Q: The target is a GIY-YIG domain-containing protein from Pseudomonadota.

Target sequence: MQKQPCVYFLSSVNKNALYIGVTSNLKKRVWLHKSNAVNGFSKRYQTHELIYFELYSTMDLAIAREKQVKKWRRQWKNELVDTHNPEWLDLYLSL

Starting antibody Fv, numbered sequentially along each chain: VH: QVHLQQSGAELMKPGASVKISCKATGYTFTGYAMEWVKQRPGHGLEWLGEILPGIGIAHYNEKFKGKATFTTDTSSNTAYMQLSSLTSEDSAVYYCSRGRRLVPMDYWGQGTSVTVSS VL: DIVMTQATPSIPVTPGESVSISCRSNKSLTFGTGLTFLYWFLQRPGQSPRLLIFRASNRASGVPDRFSGSGSGTAFTLRISRVEAADVGIYFCLQSLERPPTFGAGTKLELK

Modelled complex:
């Protein structure tokens, strides 16, 4: 049972909505988003495409990063994805 | 052809600051992160951090936070790293390298030697 | 930080031989079923590092097919068949699974 503290970005298919989350189990958490089992923003805006993620050694580090990134303007979040995954490819099946 | 051209070697005194440039050609500058790497004998290669060139957002290795500062100039396709408050521990070869999440550091500059004298 | 270990600091070779270079991590670099965040670089004498292998087993552009990478989890191997003089240098492994990315100490390949 290996926990993997992770900050992740989900996108809607049309790229209009972004969701930023933190989890210790990325594959399970993204599956829950894709199956609409997570209430709120992700279900409302259908943010199901895993387009970016960062792993850390501890949940404290991942949470600190997630809080930092959540404060970013949308343009800054877009730049991170455009830089690292310019085709906005869904990475979920690669997990 | 992707090319990263770094500025020349620097001989510096302790306490000073130095700024290293990395000029990118042959690709879309804002389409890759610019990463910085330090190489010293006995310490191997160490990642200093990255900068997203379009808007200039940097993420630093905590070990080097406060020591290194990254900037970019998109009009000249040039990334910069400034090292502050130099000590002998900062004597090293510094590389710029471009990368993405799934394929980091795919092209490297030639390196810039920084020597901090006593 | 993830510790990357290259236990063999130097390997002497004769041109035409095949050689394997090992790298281990203290944490699994295989994320899910398909992503292994392990990379190999060659630094020839007097040069900057060059990416050889990305994600454990994929050759970078322009890298000859005599270079191959394998492994998963915590143990990885770079294999070089028919070693040439141009293959002399230091081989580094890198993990980019967790921040900060970290390198192994390197394995020097040198001619006998």
């Amino acid at each position: 049972m290996q926990k993997q503290p992770c900050v992740y970005f989900l996108s809607s298919v049309n790229k209009n909505a972004l969701y930023i989350g933190v989890t210790s189990n990325l594959k399970k958490r993204v599956w829950l988003h894709k199956s609409n089992a997570v209430n709120g923003f992700s279900k409302r805006y259908q943010t199901h495409e895993l387009i970016y993620f960062e792993l850390y050694s501890t949940m404290d580090l991942a949470i600190a990063r997630e809080k930092q990134v959540k404060k970013w303007r949308r343009q800054w979040k877009n730049e991170l994805v455009d830089t690292h995954n310019p085709e906005w490819l869904d990475l979920y099946l690669s997990l | 052809q992707v090319h990263l051209q770094q500025s020349g070697a620097e001989l510096m005194k302790p306490g000073a600051s130095v700024k290293i440039s990395c000029k990118a050609t042959g690709y879309t500058f804002t389409g890759y992160a610019m990463e910085w790497v330090k190489q010293r004998p006995g310490h191997g290669l160490e990642w200093l951090g990255e900068i997203l060139p379009g808007i200039g957002i940097a993420h630093y290795n905590e070990k080097f936070k406060g020591k290194a500062t990254f900037t970019t100039d998109t009009s000249s396709n040039t990334a910069y790293m400034q090292l502050s408050s130099l000590t002998s521990e900062d004597s090293a070869v510094y590389y710029c390298s471009r990368g993405r999440r799934l394929v980091p550091m795919d092209y490297w500059g030639q390196g810039t030697s920084v020597t901090v004298s006593s | 930080d993830i510790v990357m270990t290259q236990a063999t600091p130097s390997i002497p070779v004769t041109p035409g031989e095949s050689v394997s270079i090992s790298c281990r991590s203290n944490k699994s670099l295989t994320f899910g079923t398909g992503l292994t965040f392990l990379y190999w670089f060659l630094q020839r004498p007097g040069q900057s590092p060059r990416l050889l292998i990305f994600r454990a087993s994929n050759r970078a552009s322009g890298v000859p097919d005599r270079f191959s990478g394998s492994g998963s989890g915590t143990a990885f191997t770079l294999r070089i068949s028919r070693v040439e003089a141009a293959d002399v240098g230091i081989y580094f492994c890198l993990q980019s699974l967790e921040r900060p990315p970290t390198f192994g100490a390197g394995t020097k390949l040198e001619l006998k």

A: All structures and binding effects here are computed predictions rather than measurements.

Q: VL Thr33 hydrogen-bonds to the backbone of target Leu95. What does Thr33Asn do?

A: The predicted effect is neutral, so the parent sequence stays. Asn33 only grazes target Lys27 and Leu95, and two hydrogen bonds elsewhere disappear. The contacts don't explain why this costs so little.

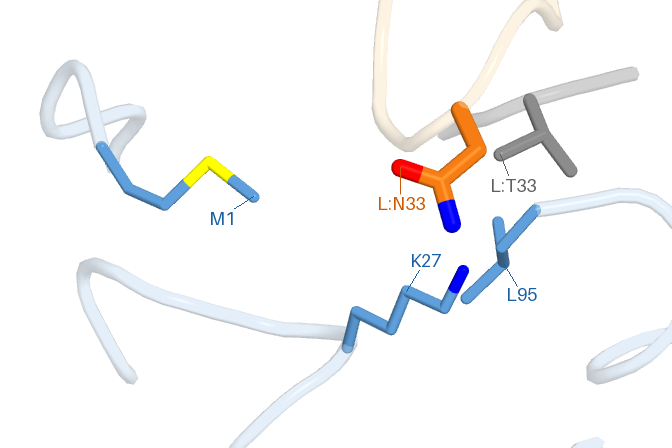
VL Thr33Asn near target Lys27 and Leu95, with the old side chain gray, the new one orange and target residues blue. These views use one predicted model apiece and draw its polar contacts as dashes; some don't hold up in repeat predictions, and the text doesn't count them.

Q: VH Gly54 makes a backbone hydrogen bond to target Glu79. What about Gly54Arg?

A: It performs about the same in silico and is not kept. Arg54 retains the bond and adds a salt bridge to Glu79, whose benefit may be offset by the cost of stripping water from both charges.

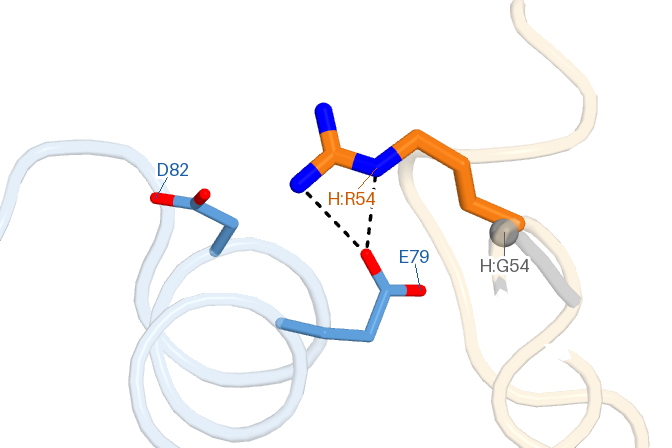
VH Gly54Arg with target Glu79 and Asp82.

Q: VL Arg99 forms a salt bridge with target Glu54 and a backbone hydrogen bond with Leu55, while sitting near the positive Arg65. How does Arg99Asn fare?

A: No real change is predicted, and arginine stays. Asn99 merely brushes Leu55. Relief from repulsion by Arg65 may balance the lost bonds.

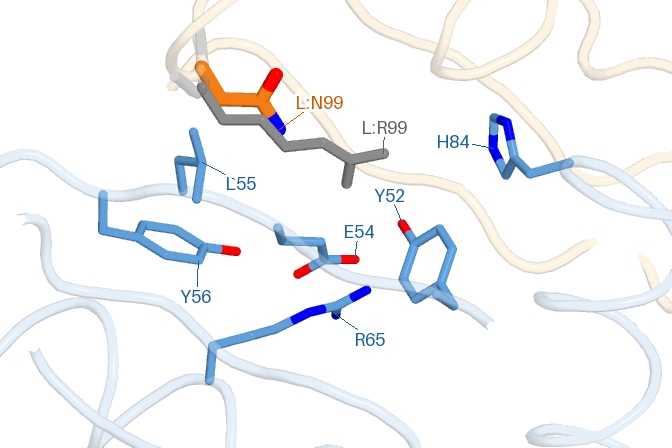
VL Arg99Asn with target Glu54, Leu55 and Arg65.

Q: VH Tyr32 makes only glancing contact with target Thr83. What happens with Tyr32Arg?

A: This variant underperforms badly in silico and is dropped. It yields no reliable bound structure. So faint a contact doesn't explain that, though the ring might support the antibody's own loops.

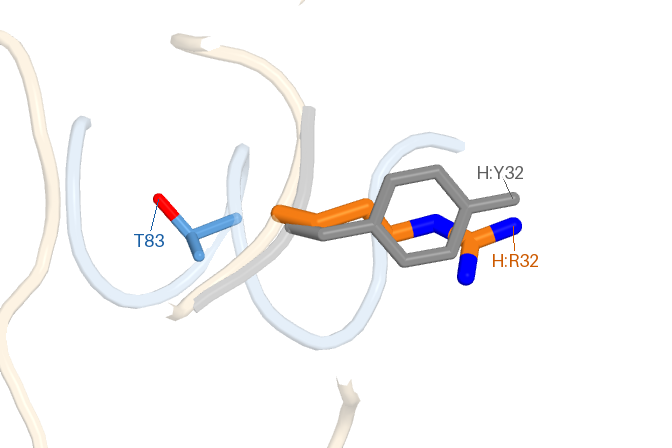
VH Tyr32Arg overlaid on the parent pose, beside target Thr83.

Q: Back at VL Arg99, with its links to target Glu54 and Leu55, what does Arg99Met do?

A: It is computed to be favorable and becomes the parent sequence. Met99 keeps the backbone bond to Leu55 and rests against target Tyr56. Like asparagine, it removes the charge near Arg65, but its longer, nonpolar side chain probably supplies packing that asparagine cannot.

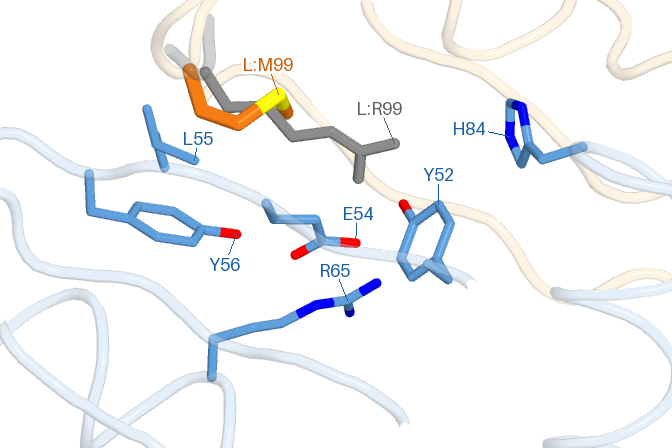
VL Arg99Met with target Leu55, Tyr56 and Arg65.

Q: VH His59 lies against target Arg65, and VL Leu97 against target Leu55. What about VH His59Gln/VL Leu97Met?

A: The pair is expected to hurt greatly and is discarded. No dependable complex emerges. Two more flexible side chains may fit less snugly, but neither can be blamed individually.

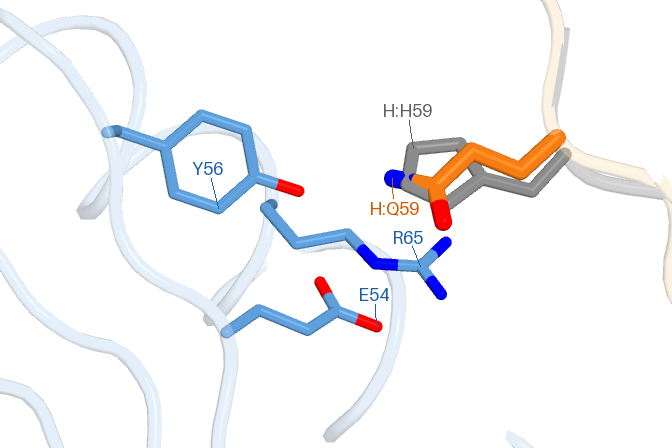
VH His59Gln overlaid on the parent pose, with target Tyr56 and Arg65.

Q: VH Arg101 contacts target Tyr52 and His84, and hydrogen-bonds to His84 and the Phe53 backbone. With His59 beside target Arg65, how does VH His59Tyr/Arg101Tyr fare?

A: The predicted effect is strongly negative, so neither is kept. The binding mode becomes uncertain. Tyrosine may be unable to mimic arginine's reach to the Phe53 backbone, though the replacement at 59 could also contribute.

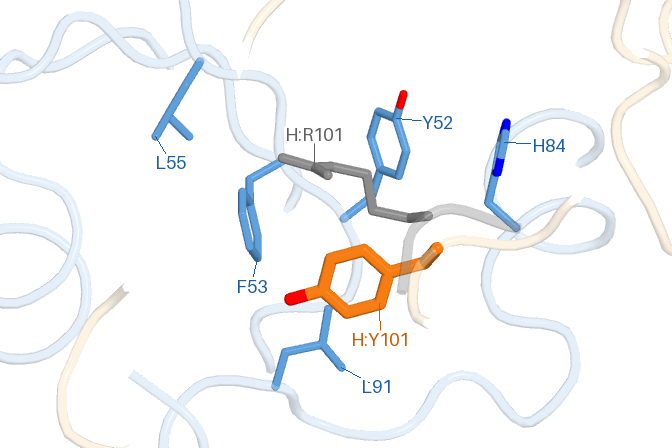
VH Arg101Tyr overlaid on the parent pose, with target Tyr52, Phe53 and His84.

Q: VH Leu102 just grazes target Leu91, next to Arg101 and its bonds to Phe53 and His84. What about VH Arg101Tyr/Leu102Ile?

A: It too falls far below the parent sequence in silico, with no trustworthy placement, and is dropped. Sharing Arg101Tyr with the previous variant makes that replacement the likely suspect, although it is never tested alone.

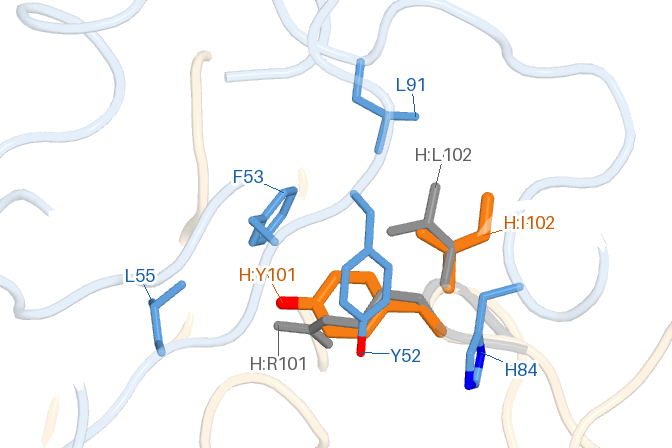
VH Arg101Tyr/Leu102Ile overlaid on the parent pose, with target Phe53, His84 and Leu91.

Q: VL Leu97 nestles against target Leu55. What does Leu97Ile do?

A: It is computed to be unfavorable, so leucine stays. Ile97 still touches Leu55, but VH Arg101 loses contact with target Tyr52. Branching closer to the backbone may disturb the fit despite similar chemistry.

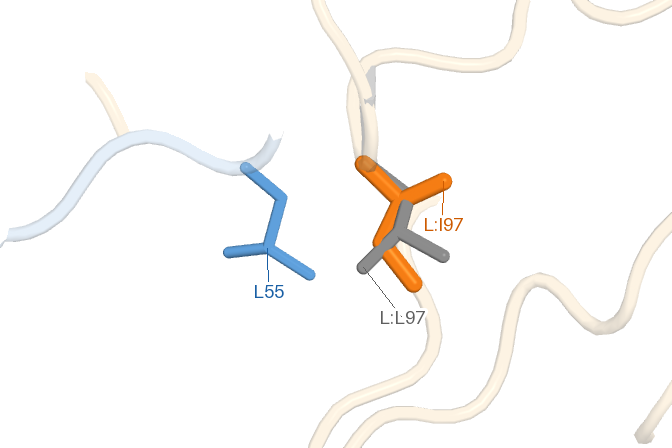
VL Leu97Ile with target Leu55.

Q: In the parent sequence, VL Lys27 hydrogen-bonds to target Gln4. What about Lys27Gly?

A: The prediction is essentially unchanged, and lysine stays. Gly27 has no consistent target contact, suggesting that the bond contributes little.

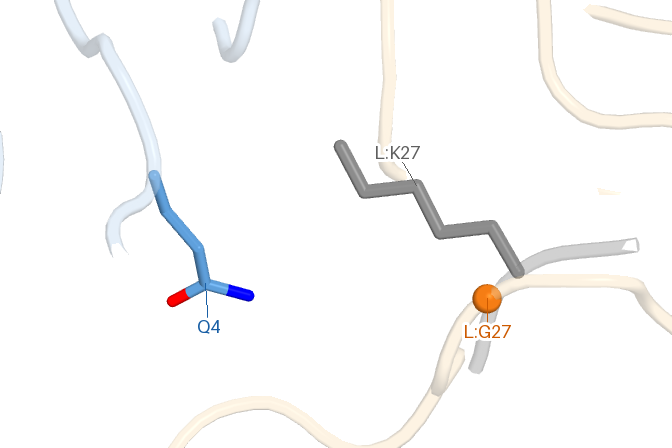
VL Lys27Gly with target Gln4.

Q: VL Glu98 hydrogen-bonds to target Gln4 and lies along Leu55, Tyr56 and Ser57. How does Glu98Ser fare?

A: The replacement is expected to hurt and is not adopted. Ser98 retains only Leu55, probably being too short to cover the rest.

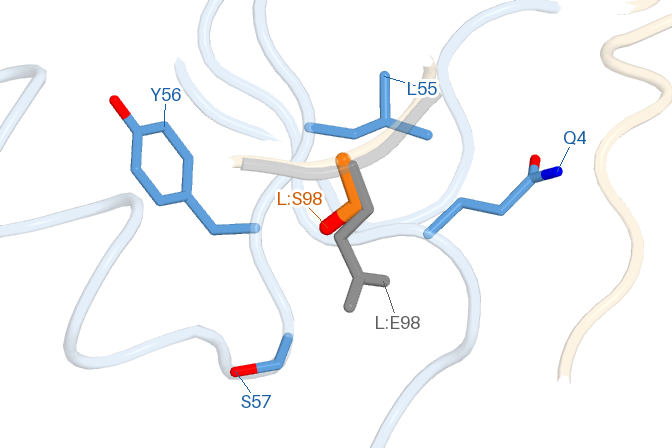
VL Glu98Ser with target Gln4, Leu55, Tyr56 and Ser57.

Q: VL Gly32 scarcely contacts target Leu95. What happens with Gly32Phe?

A: It outperforms the parent sequence in silico and takes its place. The ring settles against target Leu26, Lys27 and Tyr92, and VL Thr33 also meets Tyr92. Covering this largely nonpolar patch plausibly outweighs the losses, which include VL Phe31's contacts with target Leu55 and Leu95.

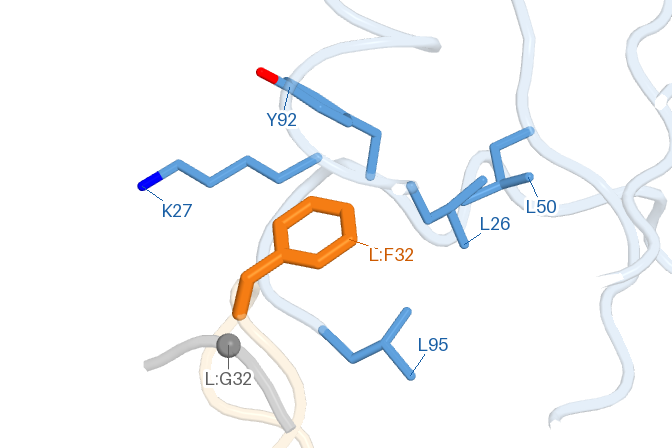
VL Gly32Phe with target Leu26, Lys27 and Tyr92.

Q: VH Arg100 hydrogen-bonds to the backbone of target Thr83 and leans on His84 and Pro86. What about Arg100Leu?

A: A large negative effect is predicted, so arginine stays. Leu100 only skims Thr83 and His84, and VH Arg101 loses target Tyr52. Leucine seems to lack the reach and polar tip this site favors.

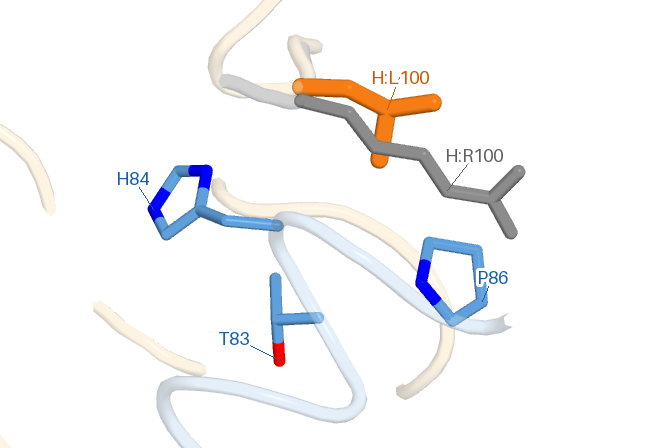
VH Arg100Leu with target Thr83, His84 and Pro86.

Q: And VH Arg100His, replacing the same contacts with target Thr83, His84 and Pro86?

A: This is also computed to be strongly unfavorable and is discarded. His100 touches His84 and bonds to its backbone, but the Thr83 bond and Pro86 contact go, as does Arg101's contact with Tyr52. Hydrogen bonding alone apparently cannot substitute for arginine's length or charge.

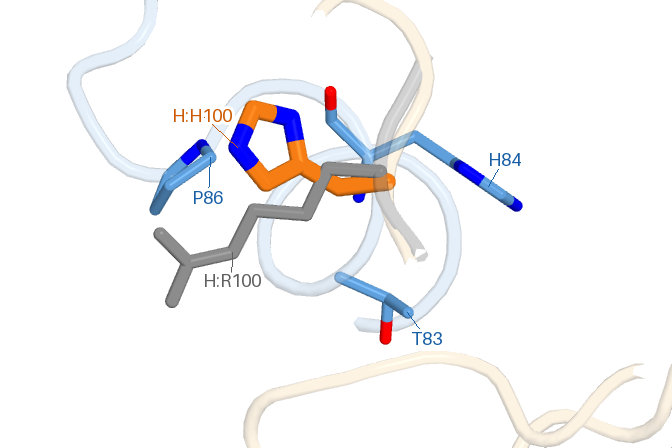
VH Arg100His with target Thr83, His84 and Pro86.

Q: VL Lys27 now only brushes target Ser57. What does Lys27His do?

A: It makes no appreciable difference in silico, and the parent sequence stands. His27 touches and hydrogen-bonds to target Gln2. Together with the glycine result, this suggests that contacts near the target's N-terminus matter little from this position.

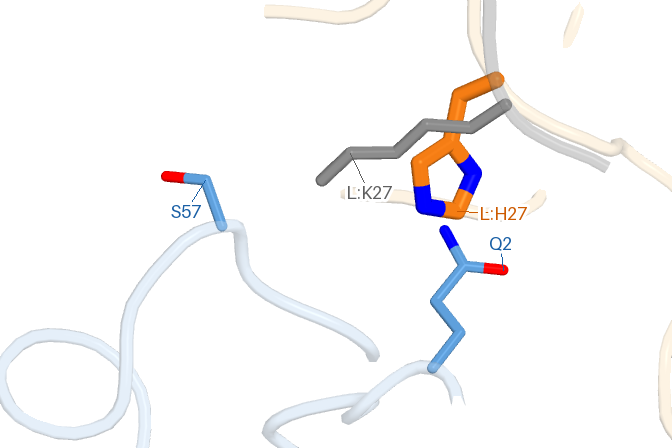
VL Lys27His with target Gln2 and Ser57.

Q: VL Phe32 sits against target Leu26, Lys27 and Tyr92, and VL Glu98 against Leu55, Tyr56 and Ser57. What about Phe32Tyr/Glu98Leu?

A: The variant underperforms in silico and is dropped. Tyr32 bonds to the backbones of Leu26 and Lys27 and touches Leu95, but leaves Tyr92. Leu98 keeps all three neighbors. VL Phe31 gains contacts, while VH His59 loses target Tyr56 and Arg65, and VH Arg101 loses Tyr52. Those losses may outweigh the gains, but the two replacements cannot be separated.

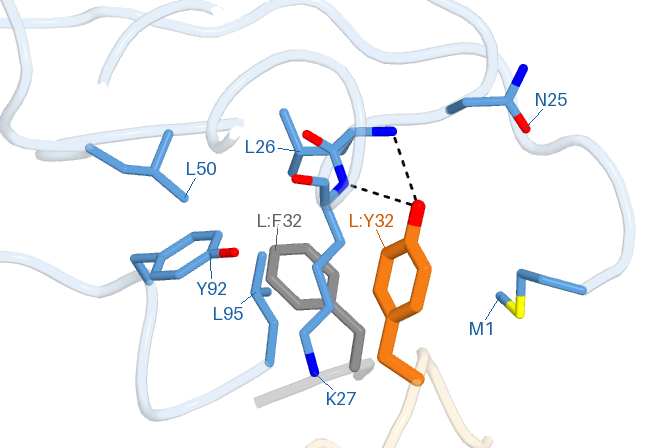
VL Phe32Tyr with target Leu26, Lys27, Tyr92 and Leu95.

Q: VL Phe31 contacts target Leu26 and Phe53, and VL Thr33 contacts Tyr92. How does Phe31Ile/Thr33Asn fare?

A: The predicted effect is positive, and both are carried forward. Ile31 keeps Phe53, while Asn33 hydrogen-bonds to the backbones of target Leu91, Tyr92 and Leu93 and rests against the latter two. Thr33Asn alone was neutral earlier, so Phe32 or the smaller Ile31 may position its amide better. Neither replacement earns the credit alone.

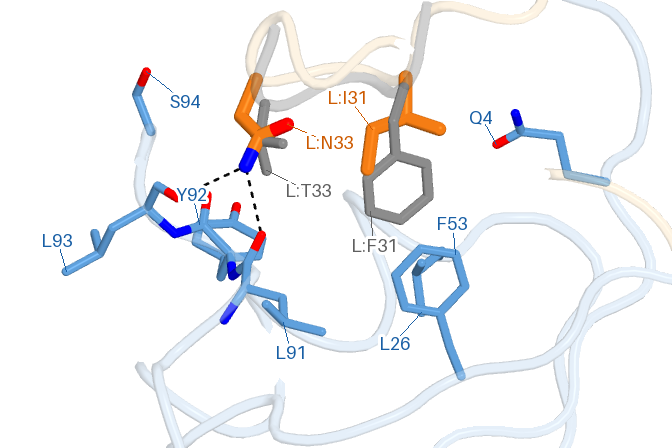
VL Phe31Ile/Thr33Asn with target Phe53, Leu91, Tyr92 and Leu93.

Q: Which design is best overall?

A: That last variant, which carries VL Phe31Ile/Gly32Phe/Thr33Asn/Arg99Met and an unchanged VH. It far outperforms the starting design in silico, and its interface is predicted with confidence.

Final sequence: VH: QVHLQQSGAELMKPGASVKISCKATGYTFTGYAMEWVKQRPGHGLEWLGEILPGIGIAHYNEKFKGKATFTTDTSSNTAYMQLSSLTSEDSAVYYCSRGRRLVPMDYWGQGTSVTVSS VL: DIVMTQATPSIPVTPGESVSISCRSNKSLTIFNGLTFLYWFLQRPGQSPRLLIFRASNRASGVPDRFSGSGSGTAFTLRISRVEAADVGIYFCLQSLEMPPTFGAGTKLELK

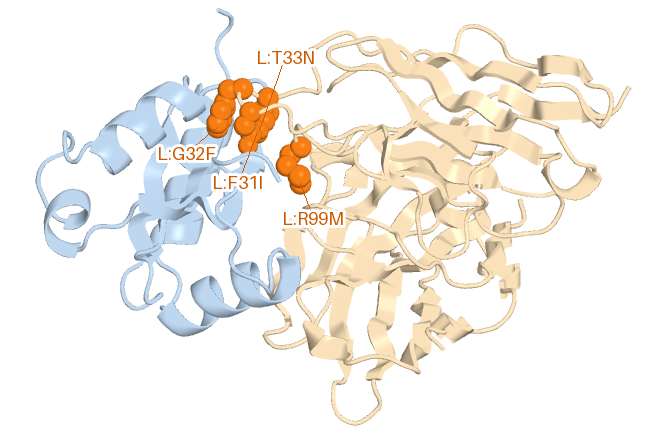
The final complex, with the target pale blue, the binder pale orange and side chains that differ from the start as orange spheres.

Q: What does this target want from a binder?

A: The predictions favor arginine at VH 100, against target His84 and Pro86, and probably at VH 101, reaching Tyr52, Phe53 and His84. They also favor keeping VH Tyr32. VH Glu50 bonds to His84, and Leu52, Ile55 and Ile57 cover the target surface from Trp72 to Thr83, though these four are untested. VH His59 meets target Tyr56 and Arg65, and is replaced only in unfavorable pairs.

Along target Leu55 to Ser57, the predictions favor leucine at VL 97, glutamate over serine at 98, and uncharged, nonpolar methionine at 99. VL 32 suits a phenyl ring against target Leu26, Lys27 and Tyr92. Beside it, Ile31 and Asn33 work as a pair, one touching target Phe53 and the other bonding to the backbone from Leu91 to Leu93.

The predictions argue against replacing the two VH arginines, putting isoleucine at VL 97 or shortening VL 98 to serine. An extra salt bridge from VH 54 or a different hydrogen bond from VL 27 brings no expected gain.